Q: The target is a universal stress protein family protein from Modestobacter roseus.

Target sequence: MPAPSLLRVRRSSPVQPPEAAGPPPPGARRRLLAVVLDETDLDTLLPPAIAAAVLDDRPLTVAVLRPSPGWTIDAALVAALAVESERVTGQLTARAGARVRAAGLEPHVVVHHVRGLRGRRRATALTRALREVARRYDAEPIVRPLP

Starting minibinder: MVVYHFESEEEKRAYFIRWAAILAVLVKTGKLSPEDIAKFKKFLRQIAESKTNEVNFTFKSHEEFGEFMEIIAEAAKQ

Predicted starting complex, target first:
Amino acid sequence: MPAPSLLRVRRSSPVQPPEAAGPPPPGARRRLLAVVLDETDLDTLLPPAIAAAVLDDRPLTVAVLRPSPGWTIDAALVAALAVESERVTGQLTARAGARVRAAGLEPHVVVHHVRGLRGRRRATALTRALREVARRYDAEPIVRPLP
Amino acid sequence: MVVYHFESEEEKRAYFIRWAAILAVLVKTGKLSPEDIAKFKKFLRQIAESKTNEVNFTFKSHEEFGEFMEIIAEAAKQ
Repeated sequence: MPAPSLLRVRRSSPVQPPEAAGPPPPGARRRLLAVVLDETDLDTLLPPAIAAAVLDDRPLTVAVLRPSPGWTIDAALVAALAVESERVTGQLTARAGARVRAAGLEPHVVVHHVRGLRGRRRATALTRALREVARRYDAEPIVRPLP
Repeated sequence: MVVYHFESEEEKRAYFIRWAAILAVLVKTGKLSPEDIAKFKKFLRQIAESKTNEVNFTFKSHEEFGEFMEIIAEAAKQ
């Protein structure tokens, strides 16, 4: 018999289990991770990550990595930089959330403050941050910024 | 929900201290409404109350968080 021999024509309910507050069932698909630094990354890295999450029916985390300020030299300069940096963080977070929601996914956007993103050790800082976020959310990285 | 992560408790505390100072300055300018001051205080309180390097803010959406940050940035212009 080349076709499957059993068809379950008796369906008492098409109800799928709701997303419960309890732990996910064993064998749940692992979360995907997209790592972005700026609006260019949102425009180039997020669409393929969203497409993969939709295609594979997997949840998606977008990690927005932001530079952590180093030592303070001038309080007024640090304050102005902090306010502008936070405005950018808010903008990236809002745009990422909106794009993920528009694709029918539940938005999960995290902001991760990372030392060393603006220096010669950028690649090391990105790798460390990616590893930490991936571990924290048990997520598989599928896109990341170039160093 | 908006989630912030810091690499250390020292960085979280430095972030808190910096933003507490920014709030104090902005309150004196009178450019923040009482509602926005309350949101800013709640933002700081959630940082202070976090027991880990992660802070979970109770904004209703990422868009609301973005709007809050724009309001703060506008108030900080001279």

A: All structures and outcomes here are model predictions, untested by experiment.

Q: What does E63Q/A76V do to the starting binder?

A: Predicted binding is about the same, so the start remains the running best. Q63 gives up the salt bridge to target R101, while V76 rests against target V83 as alanine did. That bridge may be dispensable, unless valine compensates.

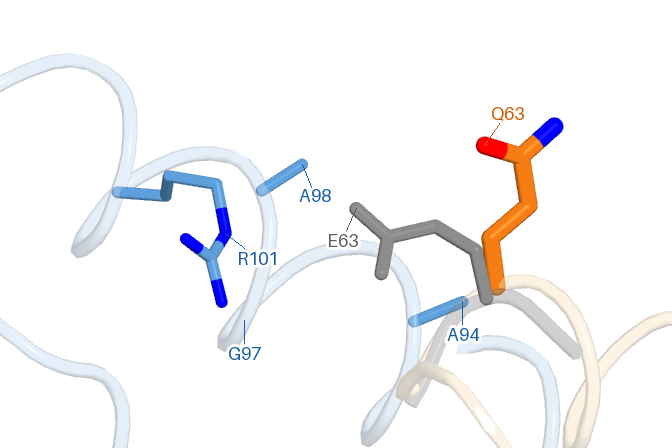
E63Q near target A94 and R101, with the old side chain gray, the new one orange and target residues blue. The close-ups each come from a single predicted structure, whose polar contacts are dashed; the description keeps to bonds found in a majority of the models.

Q: How about S61N/A73G?

A: This candidate is a poorer predicted binder. N61 only grazes target R101, and G73 loses alanine's packing against target R87. Glycine may also loosen the binder's third helix.

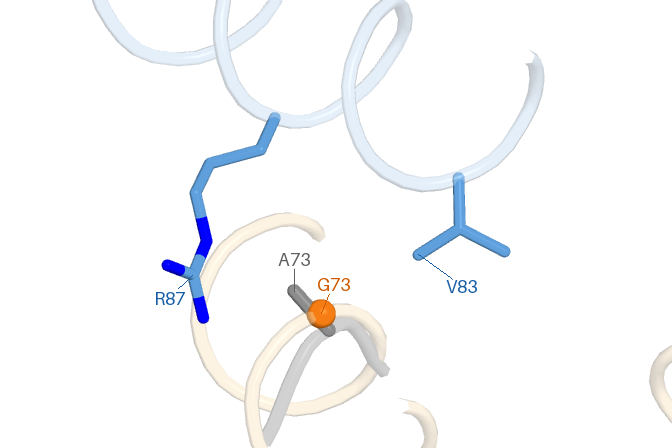
A73G beside target V83 and R87.

Q: And E63D/E70G?

A: It is also a poorer predicted binder. The shorter D63 no longer pairs with target R101, and G70 loses the packing and salt bridge with target R87. Since losing the R101 bridge was tolerated earlier, position 70 is the likelier cause.

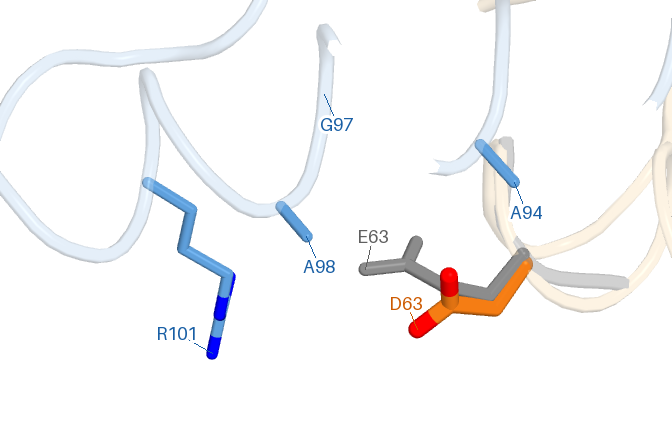
E63D near target A94 and R101.

Q: What happens with E70A/A73L?

A: The result is a much poorer predicted binder. L73 packs against target V83 and R87, but A70 abandons the R87 salt bridge, and binder W19 loses contact with target A82. Removing E70 again looks costly, though leucine's bulk could contribute.

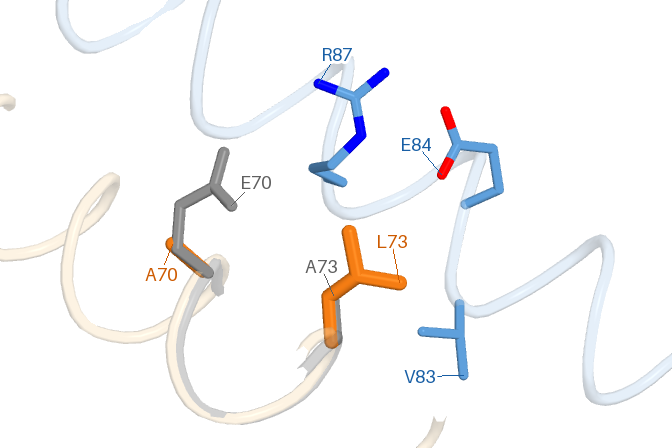
A73L and E70A near target V83, E84 and R87.

Q: How does E7K/H62M fare?

A: It makes a much poorer predicted binder. Binder E7 formed a salt bridge with target R128 and hydrogen-bonded to the backbone of R115; lysine puts a positive charge near both arginines, probably causing repulsion. M62 keeps much of histidine's packing, trading target G97 for H108.

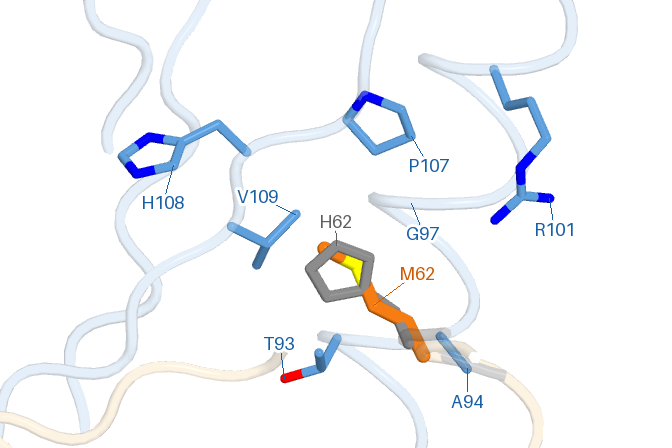
H62M among target T93, G97, P107, H108 and V109.

Q: What about S61Y/H62F?

A: This too is a much poorer predicted binder. Y61 finds no lasting contact. F62 keeps target T93 but leaves G97, P107 and V109 for G90, suggesting that the ring settles outside histidine's niche.

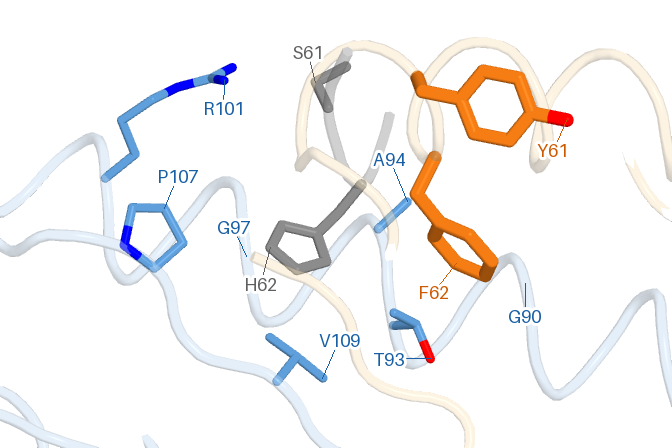
H62F and S61Y near target G90, T93, P107 and V109.

Q: And Y4F/E11D?

A: This candidate is a better predicted binder and becomes the running best. On the binder's first strand, F4 still packs against target V111 and H113 but loses tyrosine's contacts with E86 and T89, including the E86 hydrogen bond. D11 keeps the salt bridge to target R115, and binder H5 gains contacts with target V110 and Y137. The strand may sit more comfortably, but neither replacement can be credited alone.

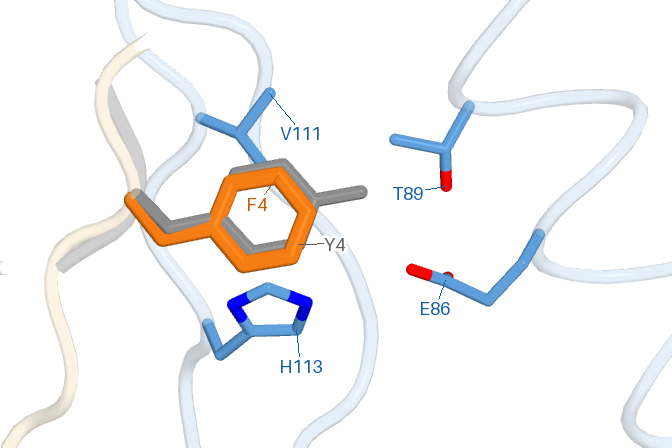
Y4F near target E86, T89, V111 and H113.

Q: Building on that, what does E7M/F65I do?

A: It gives a poorer predicted binder. M7 lies against target V114 and R115 but cannot form glutamate's salt bridges. Binder F65 covered target T89, G90 and T93, whereas isoleucine reaches only T93. A broad ring probably suits the flat helical surface around a glycine.

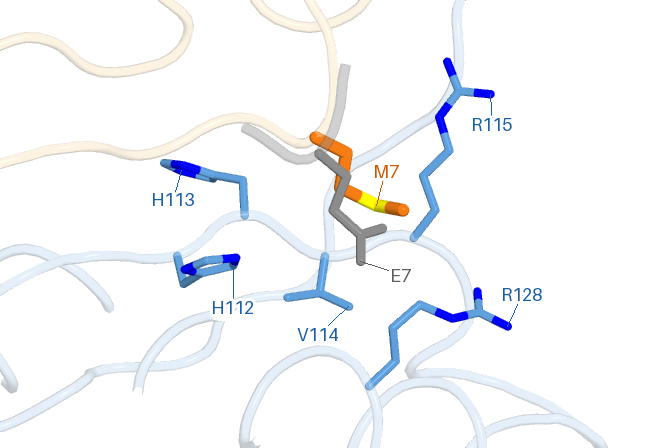
E7M near target V114, R115 and R128.

Q: How about A14G/F65Y?

A: The pair yields a poorer predicted binder. Y65 retains the ring's packing and adds a hydrogen bond to target E86, while position 14 has no stable target contact before or after. Glycine may destabilize the binder's first helix, or the hydroxyl may be costly to bury.

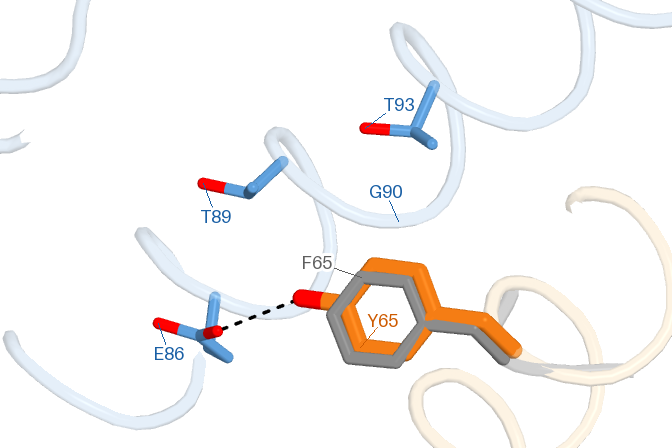
F65Y beside target E86, T89, G90 and T93.

Q: What comes of F4S/H5F?

A: Predicted binding is essentially unchanged, and the running best stays. S4 only brushes target V111 and H113. F5 loses histidine's hydrogen bonds to target R136 and Y137, but still packs against V110, H112 and R136 and keeps the backbone bonds to V111 and H113. That strand pairing may matter more than either side chain.

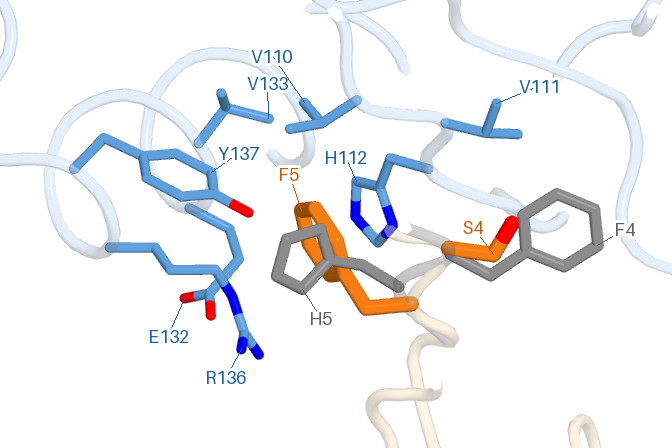
H5F and F4S near target V110, V111, H112 and R136.

Q: And V3M/I72F?

A: That is a much poorer predicted binder. M3 keeps valine's contacts with target V110 and V111 and adds Y137, which binder H5 stops hydrogen-bonding to. Position 72 only skims target V83 either way. These contacts do not explain so large a drop.

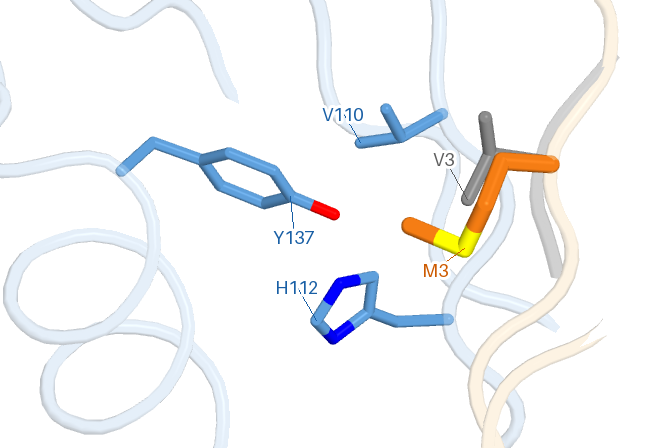
V3M near target V110, H112 and Y137.

Q: What does H5N/E7W do?

A: It is neither a better nor a poorer predicted binder, and is not kept. N5 preserves the strand pairing and hydrogen-bonds to target H112, R136 and Y137. W7 gives up the salt bridges and packs against target V114 and R115. An acid at position 7 therefore seems replaceable, at least alongside N5.

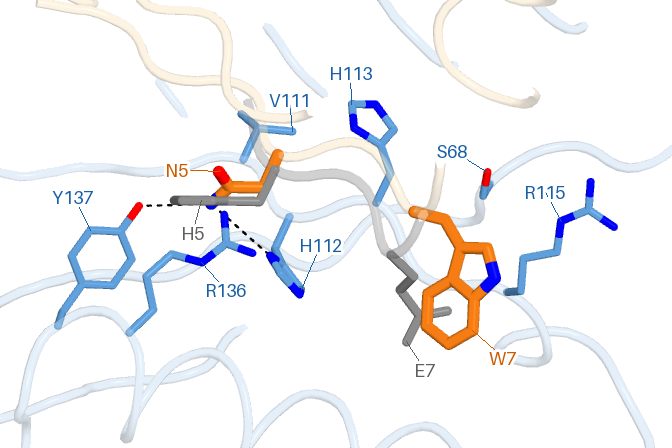
H5N and E7W near target H112, R115, R136 and Y137.

Q: How does E7L/R18L compare?

A: It is a poorer predicted binder. L7 keeps only the packing against target V114, losing the bonds to R115 and R128. In the binder's first helix, L18 adds target V78 and A82 to arginine's contact with P69, but the wider nonpolar contact brings no net gain.

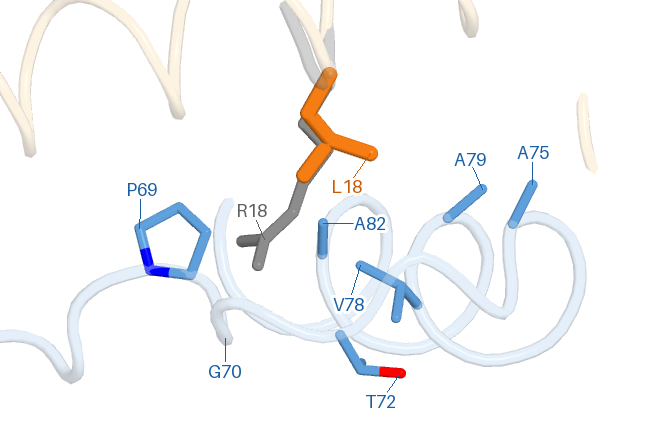
R18L near target P69, V78 and A82.

Q: And Y15F/H62Y?

A: This is a better predicted binder and the new running best. F15 still packs against target E86 but loses the hydrogen bond to it and the contacts with P69 and H113. Y62 keeps target T93, P107 and V109, adds G97, and hydrogen-bonds to the V109 backbone. The hydroxyl may anchor the ring where phenylalanine drifted, though F15 could share the credit.

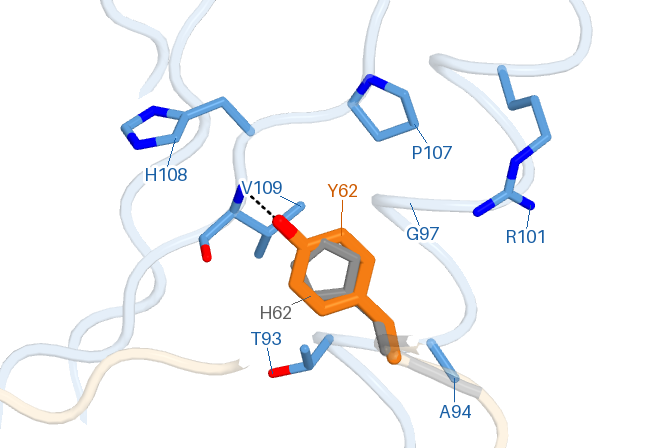
H62Y among target T93, G97, P107 and V109.

Q: From there, what about R18M/Y62V?

A: The candidate is a poorer predicted binder. M18 keeps target A82 and swaps V78 for P69. V62 touches only target T93 and A94, apparently too short to reach P107 and V109, and has no hydroxyl for the backbone bond.

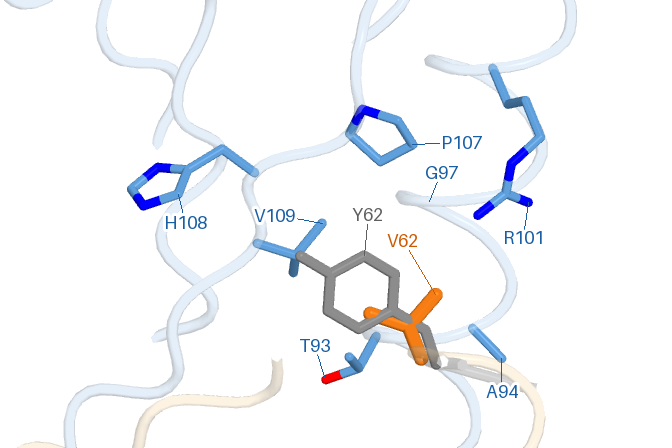
Y62V near target T93, A94, P107 and V109.

Q: What happens with E7K/E63R?

A: It produces a much poorer predicted binder. K7 finds a salt bridge with target E132 but loses glutamate's contacts with V114, R115 and R128. R63 loses the bridge to target R101 and only grazes A94. Both replacements bring positive charge to arginine-bearing patches, a likely mismatch.

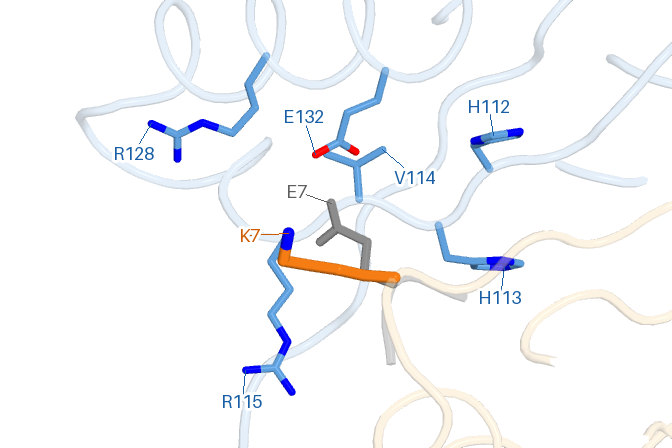
E7K near target R115, R128 and E132.

Q: Which design is best overall?

A: The one carrying Y4F/E11D/Y15F/H62Y, a much better predicted binder than the start, with a confidently modelled interface.

Final sequence: MVVFHFESEEDKRAFFIRWAAILAVLVKTGKLSPEDIAKFKKFLRQIAESKTNEVNFTFKSYEEFGEFMEIIAEAAKQ

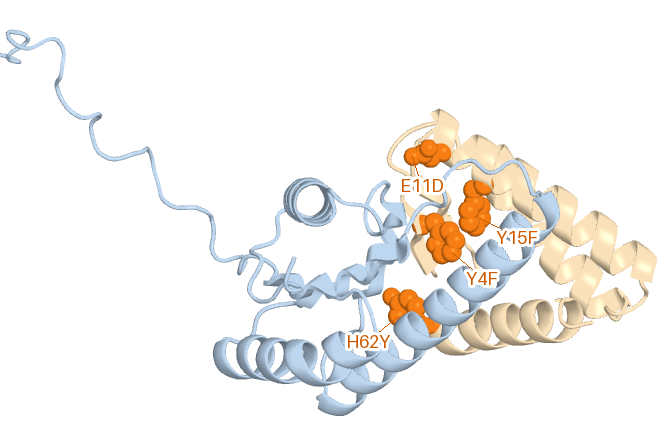
The final complex, with the target pale blue, the binder pale orange and side chains that differ from the start as orange spheres.

Q: What does this target want from a binder?

A: The predictions favor a strand whose backbone, at binder positions 3 and 5, pairs with target V111 and H113, with some latitude in the side chains at 4 and 5. Along the target's helix, they favor nonpolar packing: binder W19, I22 and A76 over target A79, A82 and V83, and F65 over T89, G90 and T93. At position 62, they favor tyrosine, which reaches the target's V109 backbone. Phenylalanines at 4 and 15 both arrived in improved candidates, so hydrogen bonds to target E86 appear unnecessary.

Around this core, acids suit the target's arginines: binder E70 with R87, D11 with R115, E54 with R136, E7 with R128 and E63 with R101, though the last two can be lost in some combinations.

The predictions argue against positive charge at 7, removing E70, glycine in the helices, and the replacements tried for R18, F65 and A73. The large drop with V3M/I72F also warns against that added bulk. Because every replacement came paired with another, these preferences for individual positions remain inferences.